# An antibody Fv against a flagellar FlbD family protein

The starting design is an antibody Fv whose VH and VL loops lie across strands and adjoining loops of its target, a flagellar FlbD family protein from Bacilli. All structures and binding outcomes described here are computational predictions, not measurements.

Target sequence: MIELTKLNGETFTLHAVWIEHIQAFPDTTITLTSGKKFVVLEKPEEVKARVMTFYQTASPYSTCLHPQKEESK

Starting design: VH: QVQLVQSGAEVKKPGASVKVSCKASGYSFLSYLMHWVRQAPGQGLEWMGYIQVYDGRAKYAQNFQDRVTMTRDTSISTAYMELSRLRSDDTAVYYCARDLEENELDGLAYWGQGTTVTVSS VL: DIVMSQSPSSLSASVGDRVTITCKSSQSLTHSSSGVNDLAWYQQKPGKSPKLLIYWADRLESGVPDRFSGSGSGTDFTLTISSLQPEDFATYYCQQDDSWFTFGQGTKLEIK

In silico complex, binder last:
Amino acid sequence: MIELTKLNGETFTLHAVWIEHIQAFPDTTITLTSGKKFVVLEKPEEVKARVMTFYQTASPYSTCLHPQKEESK
Amino acid sequence: QVQLVQSGAEVKKPGASVKVSCKASGYSFLSYLMHWVRQAPGQGLEWMGYIQVYDGRAKYAQNFQDRVTMTRDTSISTAYMELSRLRSDDTAVYYCARDLEENELDGLAYWGQGTTVTVSS
Amino acid sequence: DIVMSQSPSSLSASVGDRVTITCKSSQSLTHSSSGVNDLAWYQQKPGKSPKLLIYWADRLESGVPDRFSGSGSGTDFTLTISSLQPEDFATYYCQQDDSWFTFGQGTKLEIK
């Protein structure tokens, strides 16, 4: 889950796995896997950074590449 | 019901400015973009820009970047479009329009009635 | 900038005819994962504001008769009226919202 901001300034959370596209045309638009184009107040770079952080910290597959060991963090 | 009610017709001389208003009702004004689209007599539709109503930031089509200003007054649910340094080819009907769903870019489902601006010497 | 081109510029037809209007974009409007197209169709009658007919290239807006349909993907899109009615004589515009916002130049549909 990543936190984003609606046009009215209210925050919401979104599953990063549902994001197909992140564009700024002209404002930051997130295209969901459903095809819906959702406008957010964050800059594209900020949304991309939150998505990358989500996958880097939440990936069960990365953890399972060495199934007998998990790093303590 | 959603309504967008625009200010009345304007007649201007070249070099002047015009400010068109668009009063919104029947929905959460802050939750949507407000678009402005114009149509010269006998011509097609031309997108001019939009304003993010909540924070007041606007984005303009390149052709209008130097001459258009879009603002709003959230206390009266009203958006404004001001076009400066008017030329005769700015004679057109000017529309405000709102997207179909909040926070989405699907299509412009709600339109004002249009404001005729005539620029003549 | 994405350029939108419509054809024909004008068209004469009779009540009951099947009518096809095309719209071509200078870039693909198709999202690779969802298959959704960032294209809308509008109808405008003289002296009236435009009316949204179709969004996502093929989705009918609420209250639009099902004789209207949209199709296409990539750069080529079509609006079809399966059996023309007297109230369908109007000008039709396509519009992309994939990158900024651009209208086609319009197609005027006239009674023959």
């Amino acid at each position: 889950m990543i936190e984003l901001t609606k046009l009215n300034g209210e925050t919401f959370t979104l599953h990063a796995v549902w994001i197909e596209h992140i564009q700024a045309f002209p404002d930051t638009t997130i295209t969901l896997t459903s095809g819906k184009k959702f406008v957010v107040l964050e800059k594209p770079e900020e949304v991309k950074a939150r998505v990358m952080t989500f996958y880097q910290t939440a990936s069960p597959y990365s953890t399972c590449l060495h199934p007998q060991k998990e790093e303590s963090k | 019901q959603v309504q967008l009610v625009q200010s009345g017709a304007e007649v201007k001389k070249p070099g002047a400015s015009v400010k068109v208003s668009c009063k919104a009702s029947g929905y959460s004004f802050l939750s949507y973009l407000m678009h402005w689209v114009r149509q010269a007599p006998g011509q097609g539709l031309e997108w001019m820009g939009y304003i993010q109503v909540y924070d007041g930031r606007a984005k303009y089509a390149q052709n209008f970047q130097d001459r258009v200003t879009m603002t709003r007054d959230t206390s009266i649910s009203t958006a404004y479009m001001e076009l400066s340094r008017l030329r005769s080819d700015d004679t057109a009907v000017y529309y405000c329009a709102r997207d179909l769903e909040e926070n989405e870019l699907d299509g412009l489902a709600y339109w004002g009635q249009g404001t005729t601006v005539t620029v003549s010497s | 900038d994405i350029v939108m081109s419509q054809s024909p510029s004008s068209l004469s037809a009779s009540v009951g005819d099947r009518v096809t209007i095309t719209c071509k974009s200078s870039q693909s409007l198709t999202h690779s994962s969802s298959g959704v197209n960032d294209l809308a169709w509008y109808q405008q009658k003289p002296g009236k504001s435009p009316k949204l007919l179709i969004y996502w290239a093929d989705r009918l807006e609420s209250g639009v008769p099902d004789r209207f349909s949209g199709s296409g993907s990539g750069t080529d899109f079509t609006l079809t009226i399966s059996s023309l009615q007297p109230e369908d004589f109007a000008t039709y515009y396509c519009q992309q919202d994939d990158s900024w916002f651009t209208f086609g130049q319009g197609t005027k549909l006239e009674i023959k």

Numbering is sequential along each chain. Binder residues carry a VH or VL label, and unlabelled residues belong to the target.

In CDR-H3, VH Asn103 and VH Leu105 pair backbone to backbone with the target strand at Val39 and Lys37. VH Glu104 forms a salt bridge with Lys36, while VL Asp38 and VL Asp97 do the same with Lys37. CDR-H2 reaches Leu7 and Asp27, CDR-L3 covers Phe25 and Pro26, and CDR-L1 meets Glu20 and Thr31.

## Round 1: VL Ser33→Lys and VL Asp97→Thr

VL Ser33 rests against Glu20 and hydrogen-bonds to it through its backbone, while VL Asp97 holds Lys37 by a salt bridge and a backbone hydrogen bond. With both replaced, the variant underperforms the starting design in silico.

No reliable pose emerges. Removing a negative charge beside Lys37 is a plausible cost, but the two effects cannot be separated.

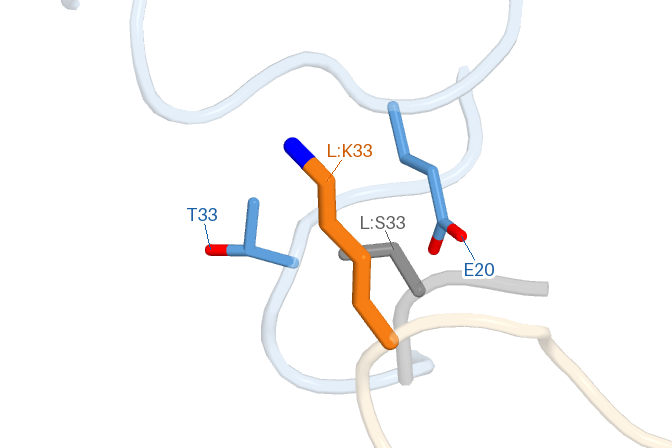
VL Ser33→Lys near Glu20 and Thr33, with the old side chain gray, the new one orange and target residues blue. These views use one predicted model apiece and draw its polar contacts as dashes; the text counts only contacts that most of the models share.

## Round 2: VH Asn103→Phe and VL Ser32→Tyr

VH Asn103 contacts Lys6, Leu7 and Phe38 and hydrogen-bonds to the Val39 backbone, whereas VL Ser32 only grazes Glu20. The pair performs about as well as the start and is not kept.

VH Phe103 retains the backbone pairing, trades Phe38 for Asn8 and loses the side-chain bond to Val39. New backbone bonds link VL Tyr32 to Glu20 and VL Trp100 to Phe25, so gains and losses may cancel.

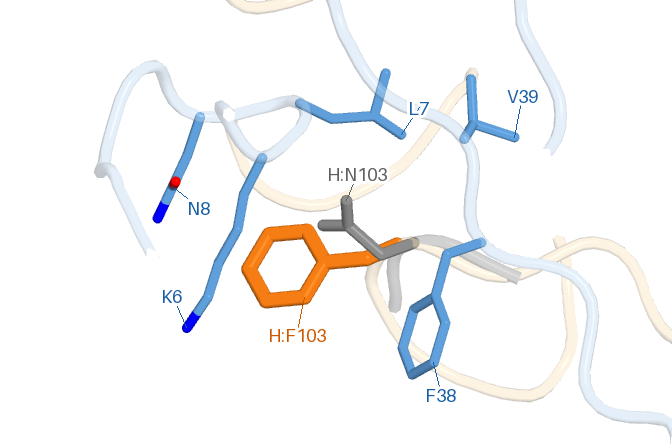
VH Asn103→Phe among target Lys6, Leu7, Asn8, Phe38 and Val39.

## Round 3: VL Trp100→Leu

VL Trp100, in CDR-L3, lies against Pro26. Leucine here underperforms the starting design, and the complex cannot be modelled with confidence. Aromatic rings often stack well on proline, so the smaller aliphatic side chain may remove a useful surface.

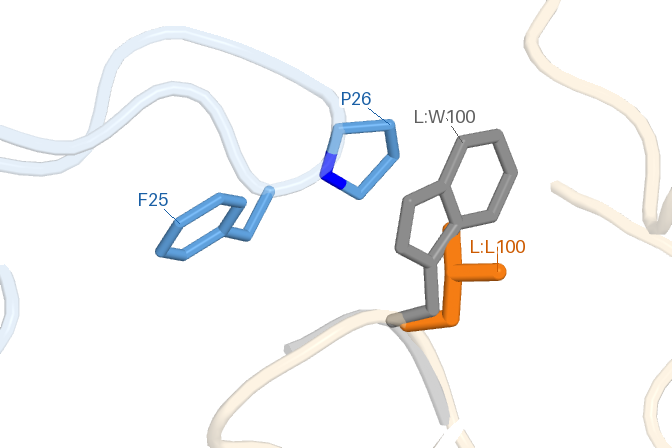
VL Trp100→Leu, laid onto the earlier design's pose, beside target Phe25 and Pro26.

## Round 4: VL Ser32→Asp

VL Ser32 sits in CDR-L1, just within reach of Glu20. Aspartate leaves predicted binding essentially unchanged, and serine stays. The new hydrogen bond to Glu20 comes from the backbone, as it does with tyrosine, suggesting that the side chain matters little.

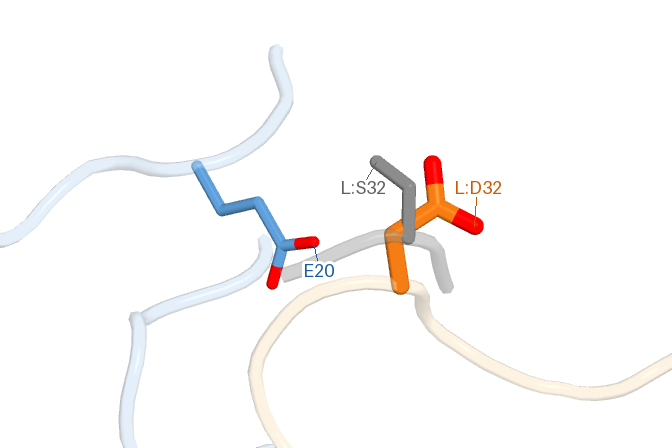
VL Ser32→Asp next to target Glu20.

## Round 5: VL His31→Asn

VL His31, also in CDR-L1, leans on the target's Thr31. The variant comes out level with the start and is set aside.

Asparagine only brushes His21 and Thr31, and contacts elsewhere disappear, including the salt bridge from VL Asp97 to Lys37. The contacts do not explain why these losses are tolerated.

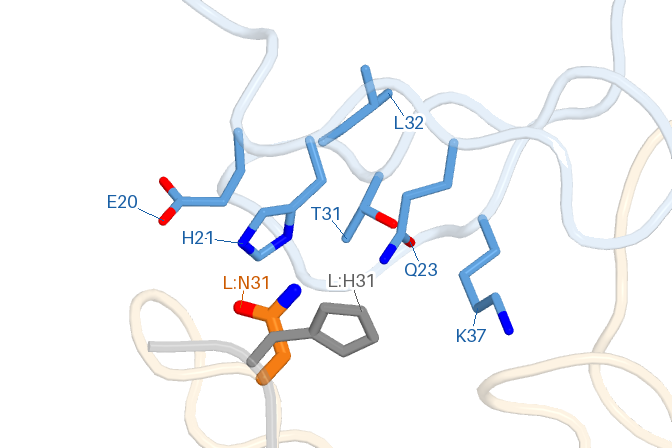
VL His31→Asn with target Glu20, His21, Thr31 and Lys37.

## Round 6: VL Ser33→Leu

This substitution replaces the CDR-L1 serine that touches Glu20 and bonds to it through the backbone. In silico, leucine outperforms the starting design and is carried forward.

VL Leu33 still contacts Glu20, though without the hydrogen bond. VL His31 gains contact with Lys37, and VL Trp100 with Phe25. Leucine may suit the aliphatic part of the glutamate and help the neighbouring loops settle.

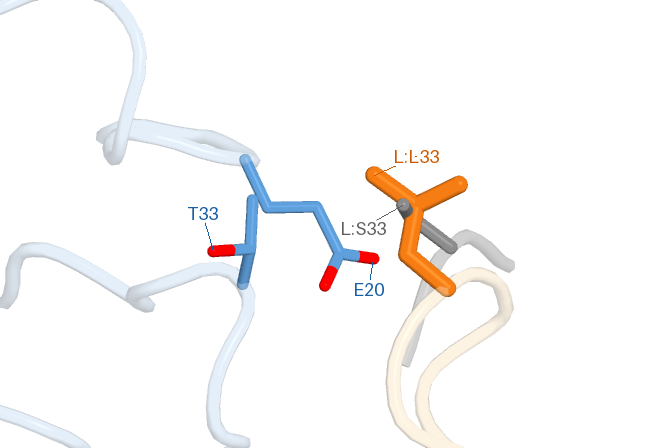
VL Ser33→Leu beside target Glu20 and Thr33.

## Round 7: VH Gln52→Ile

In CDR-H2, VH Gln52 touches Leu7 and hydrogen-bonds to Asp27. The isoleucine variant outperforms the best design so far and takes its place.

Isoleucine gives up the hydrogen bond but fits against Leu7, Asp27 and Leu41. Bridging the target's leucines with a nonpolar side chain probably repays that loss.

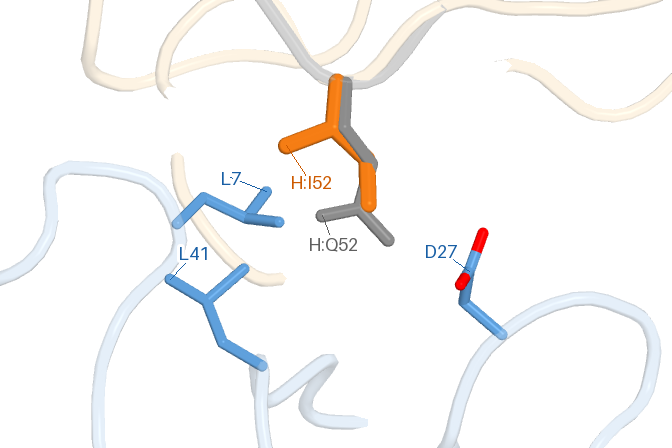
VH Gln52→Ile among target Leu7, Asp27 and Leu41.

## Round 8: VH Ser31→Asn

VH Ser31, in CDR-H1, makes only glancing contact with Leu7 and Asn8. Asparagine roughly matches the best design so far and is not adopted. It lies against Asn8 and hydrogen-bonds to it, but that bond may merely replace one with water.

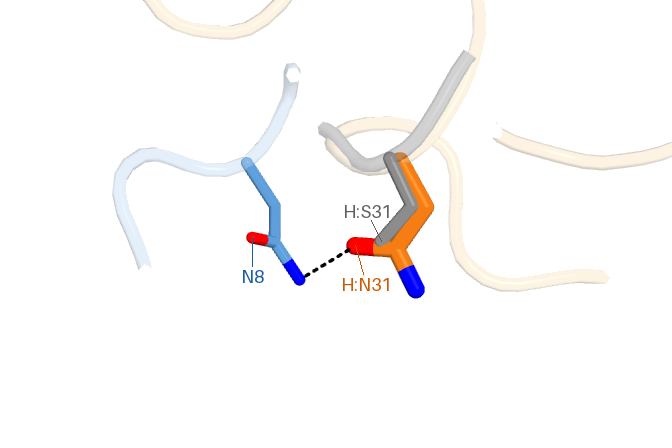
VH Ser31→Asn next to target Asn8.

## Round 9: VH Tyr54→Pro

VH Tyr54 spreads from CDR-H2 across Leu7, Asn8, Gly9 and Leu41. With proline, the design underperforms the best so far by a wide margin.

Proline reaches only Leu7 and Asn8, and VH Arg57 loses its hydrogen bond to the Leu41 backbone. Both the lost aromatic surface and proline's constraint on the loop are likely contributors.

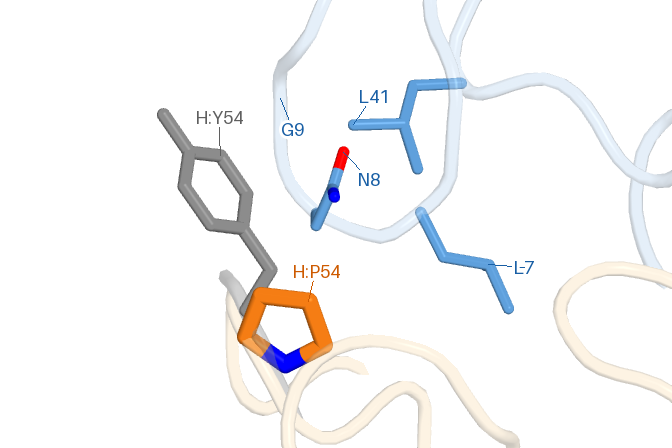
VH Tyr54→Pro with target Leu7, Asn8, Gly9 and Leu41.

## Round 10: VH Glu104→Gln

VH Glu104, in CDR-H3, lies along Lys36 and forms a salt bridge with it. The neutral amide makes no appreciable difference in silico, and glutamate is retained.

Glutamine merely skims Lys36, Lys37 and Phe38. The salt bridge therefore seems to add little, as is common for ion pairs that compete with solvent.

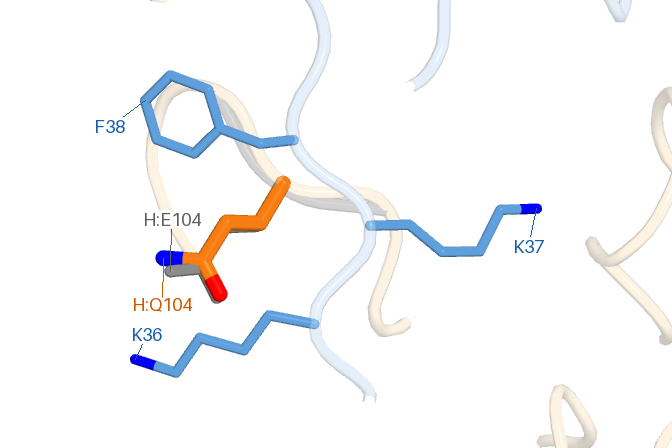
VH Glu104→Gln near target Lys36, Lys37 and Phe38.

## Round 11: VH Asp55→Leu

VH Asp55, in CDR-H2, scarcely reaches Leu41. Leucine outperforms the best design so far and joins VL Leu33 and VH Ile52.

The new side chain packs against Leu41, while VH Arg57 loses its bond to that residue's backbone. A hydrocarbon neighbour probably suits Leu41 better than a carboxylate does.

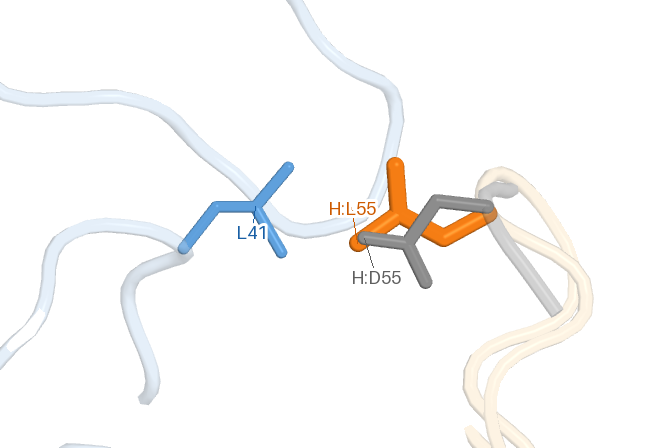
VH Asp55→Leu beside target Leu41.

## Round 12: VL His31→Tyr and VL Trp100→Tyr

At this stage VL His31 contacts Thr31 and Lys37, and VL Trp100 covers Phe25 and Pro26. Together, the tyrosines underperform the best design so far.

VL Tyr31 meets Glu20, His21 and Thr31 but leaves Lys37, and VL Ser32 loses a hydrogen bond to Glu20. VL Tyr100 keeps its predecessor's partners and adds a backbone bond to Phe25. Either a disturbed CDR-L1 or the smaller ring in CDR-L3 could be responsible.

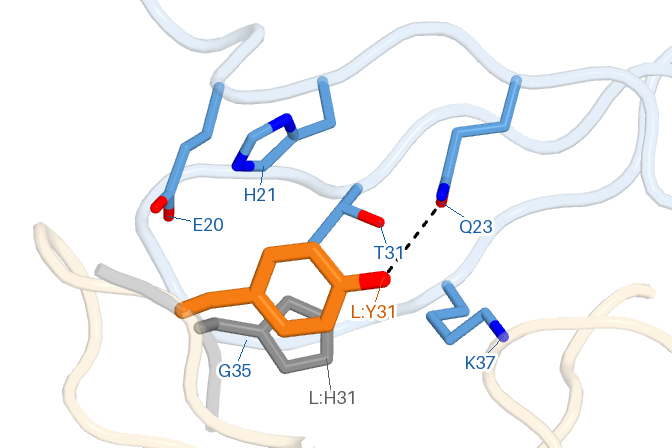
VL His31→Tyr among target Glu20, His21, Thr31 and Lys37.

## Round 13: VL Asp98→Tyr

VL Asp98, in CDR-L3, lies at the fringe of Gln23, Phe25 and Lys37. Tyrosine performs on a par with the best design so far and is not kept.

The ring finds no close partner. VL His31 gains a hydrogen bond to His21 and VH Glu104 meets Phe38, perhaps offsetting lost VL contacts with Lys37, including the VL Asp97 salt bridge.

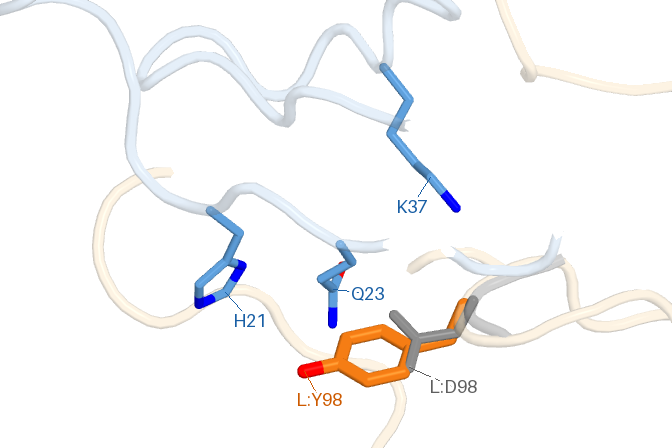
VL Asp98→Tyr near target His21, Gln23 and Lys37.

## Round 14: VH Leu105→Ile and VL Asp98→Asn

VH Leu105 pairs with the Lys37 backbone and rests on Lys37 and Val39, while VL Asp98 only grazes Gln23, Phe25 and Lys37. The combination outperforms the best design so far, and both substitutions are carried forward.

VH Ile105 keeps the same contacts, and VL Asn98 remains peripheral. VH Leu30 now touches Asn8, while VH Ser31 loses a hydrogen bond to it and VL His31 leaves Lys37. These shifts do not clearly explain the gain, and neither substitution can be credited alone.

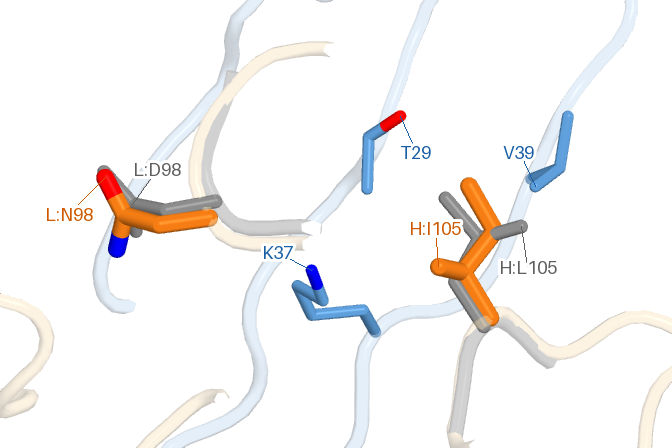
VH Leu105→Ile and VL Asp98→Asn with target Thr29, Lys37 and Val39.

## Round 15: VH Leu55→Ile

VH Leu55 sits against Leu41. Its isomer gives about the same computed result, so leucine remains.

Isoleucine preserves that contact, suggesting that nonpolar character matters more than branching. VH Arg57 regains its bond to the Leu41 backbone, while VH Tyr54 parts from Leu41 and VL Trp100 from Phe25.

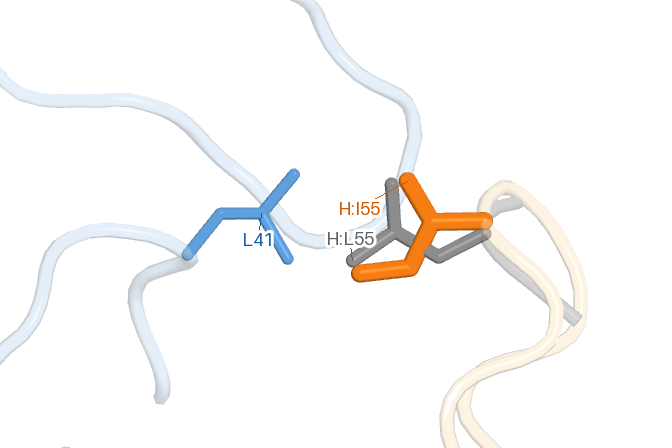
VH Leu55→Ile beside target Leu41.

## Round 16: VH Ser31→Pro

VH Ser31 lightly touches Leu7 and Asn8. In silico, the proline variant heavily underperforms the best design so far.

Proline contacts Asn8 as VH Leu30 withdraws from it, and VH Tyr54 gains contact with Leu7. Such modest changes do not account for the drop. Since asparagine is tolerated here, proline's rigid backbone or missing amide hydrogen may strain CDR-H1.

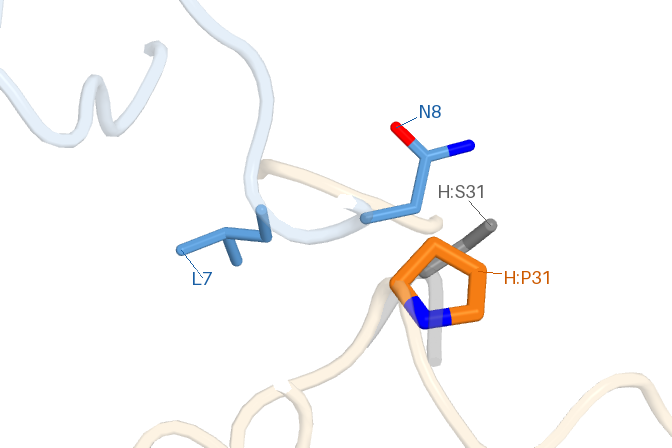
VH Ser31→Pro near target Leu7 and Asn8.

## Round 17: VH Ile52→Ser

VH Ile52 nestles among Leu7, Asp27 and Leu41. Serine underperforms it and is discarded.

The short polar side chain hardly reaches either leucine. Together with the glutamine comparison, this suggests that the site rewards nonpolar bulk.

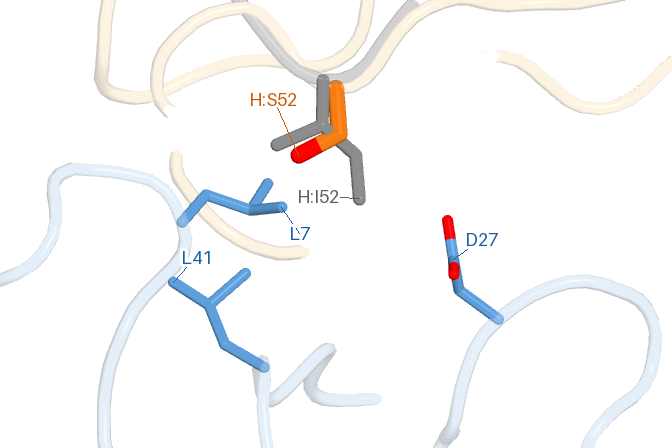
VH Ile52→Ser among target Leu7, Asp27 and Leu41.

## The final design

The best design overall comes from round 14. It carries VH Gln52→Ile, VH Asp55→Leu, VH Leu105→Ile, VL Ser33→Leu and VL Asp98→Asn. It far outperforms the start in silico, and its interface is predicted with confidence.

Final design: VH: QVQLVQSGAEVKKPGASVKVSCKASGYSFLSYLMHWVRQAPGQGLEWMGYIIVYLGRAKYAQNFQDRVTMTRDTSISTAYMELSRLRSDDTAVYYCARDLEENEIDGLAYWGQGTTVTVSS VL: DIVMSQSPSSLSASVGDRVTITCKSSQSLTHSLSGVNDLAWYQQKPGKSPKLLIYWADRLESGVPDRFSGSGSGTDFTLTISSLQPEDFATYYCQQDNSWFTFGQGTKLEIK

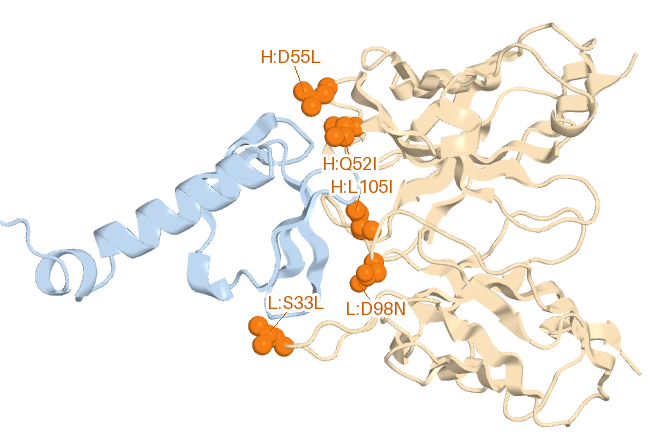
The final complex, with the target pale blue, the binder pale orange and side chains that differ from the start as orange spheres.

## What this target wants from a binder

The predictions favour nonpolar coverage of the target's Leu7 and Leu41 region by CDR-H2, with isoleucine at VH 52, leucine or isoleucine at VH 55, and tyrosine retained at VH 54. They also favour leucine at VL 33 against Glu20, and tryptophan at VL 100 over Phe25 and Pro26. VH Ile105 and VL Asn98 are supported only as a pair.

Polar contacts complete the modelled interface. VH 103 and VH 105 pair with the target strand through their backbones. VH Tyr50, VH Arg57 and VH Lys59 engage Asp27, while VL Asp38 and VL Asp97 balance Lys37. Not every polar contact appears to matter, since adding a hydrogen bond at VH 31 or removing the salt bridge at VH 104 changes little.

The predictions weigh most strongly against proline at VH 31 or VH 54, and also disfavour serine at VH 52 and leucine at VL 100. Two combinations fare poorly without either member being singled out: VL Lys33 with VL Thr97, and VL Tyr31 with VL Tyr100.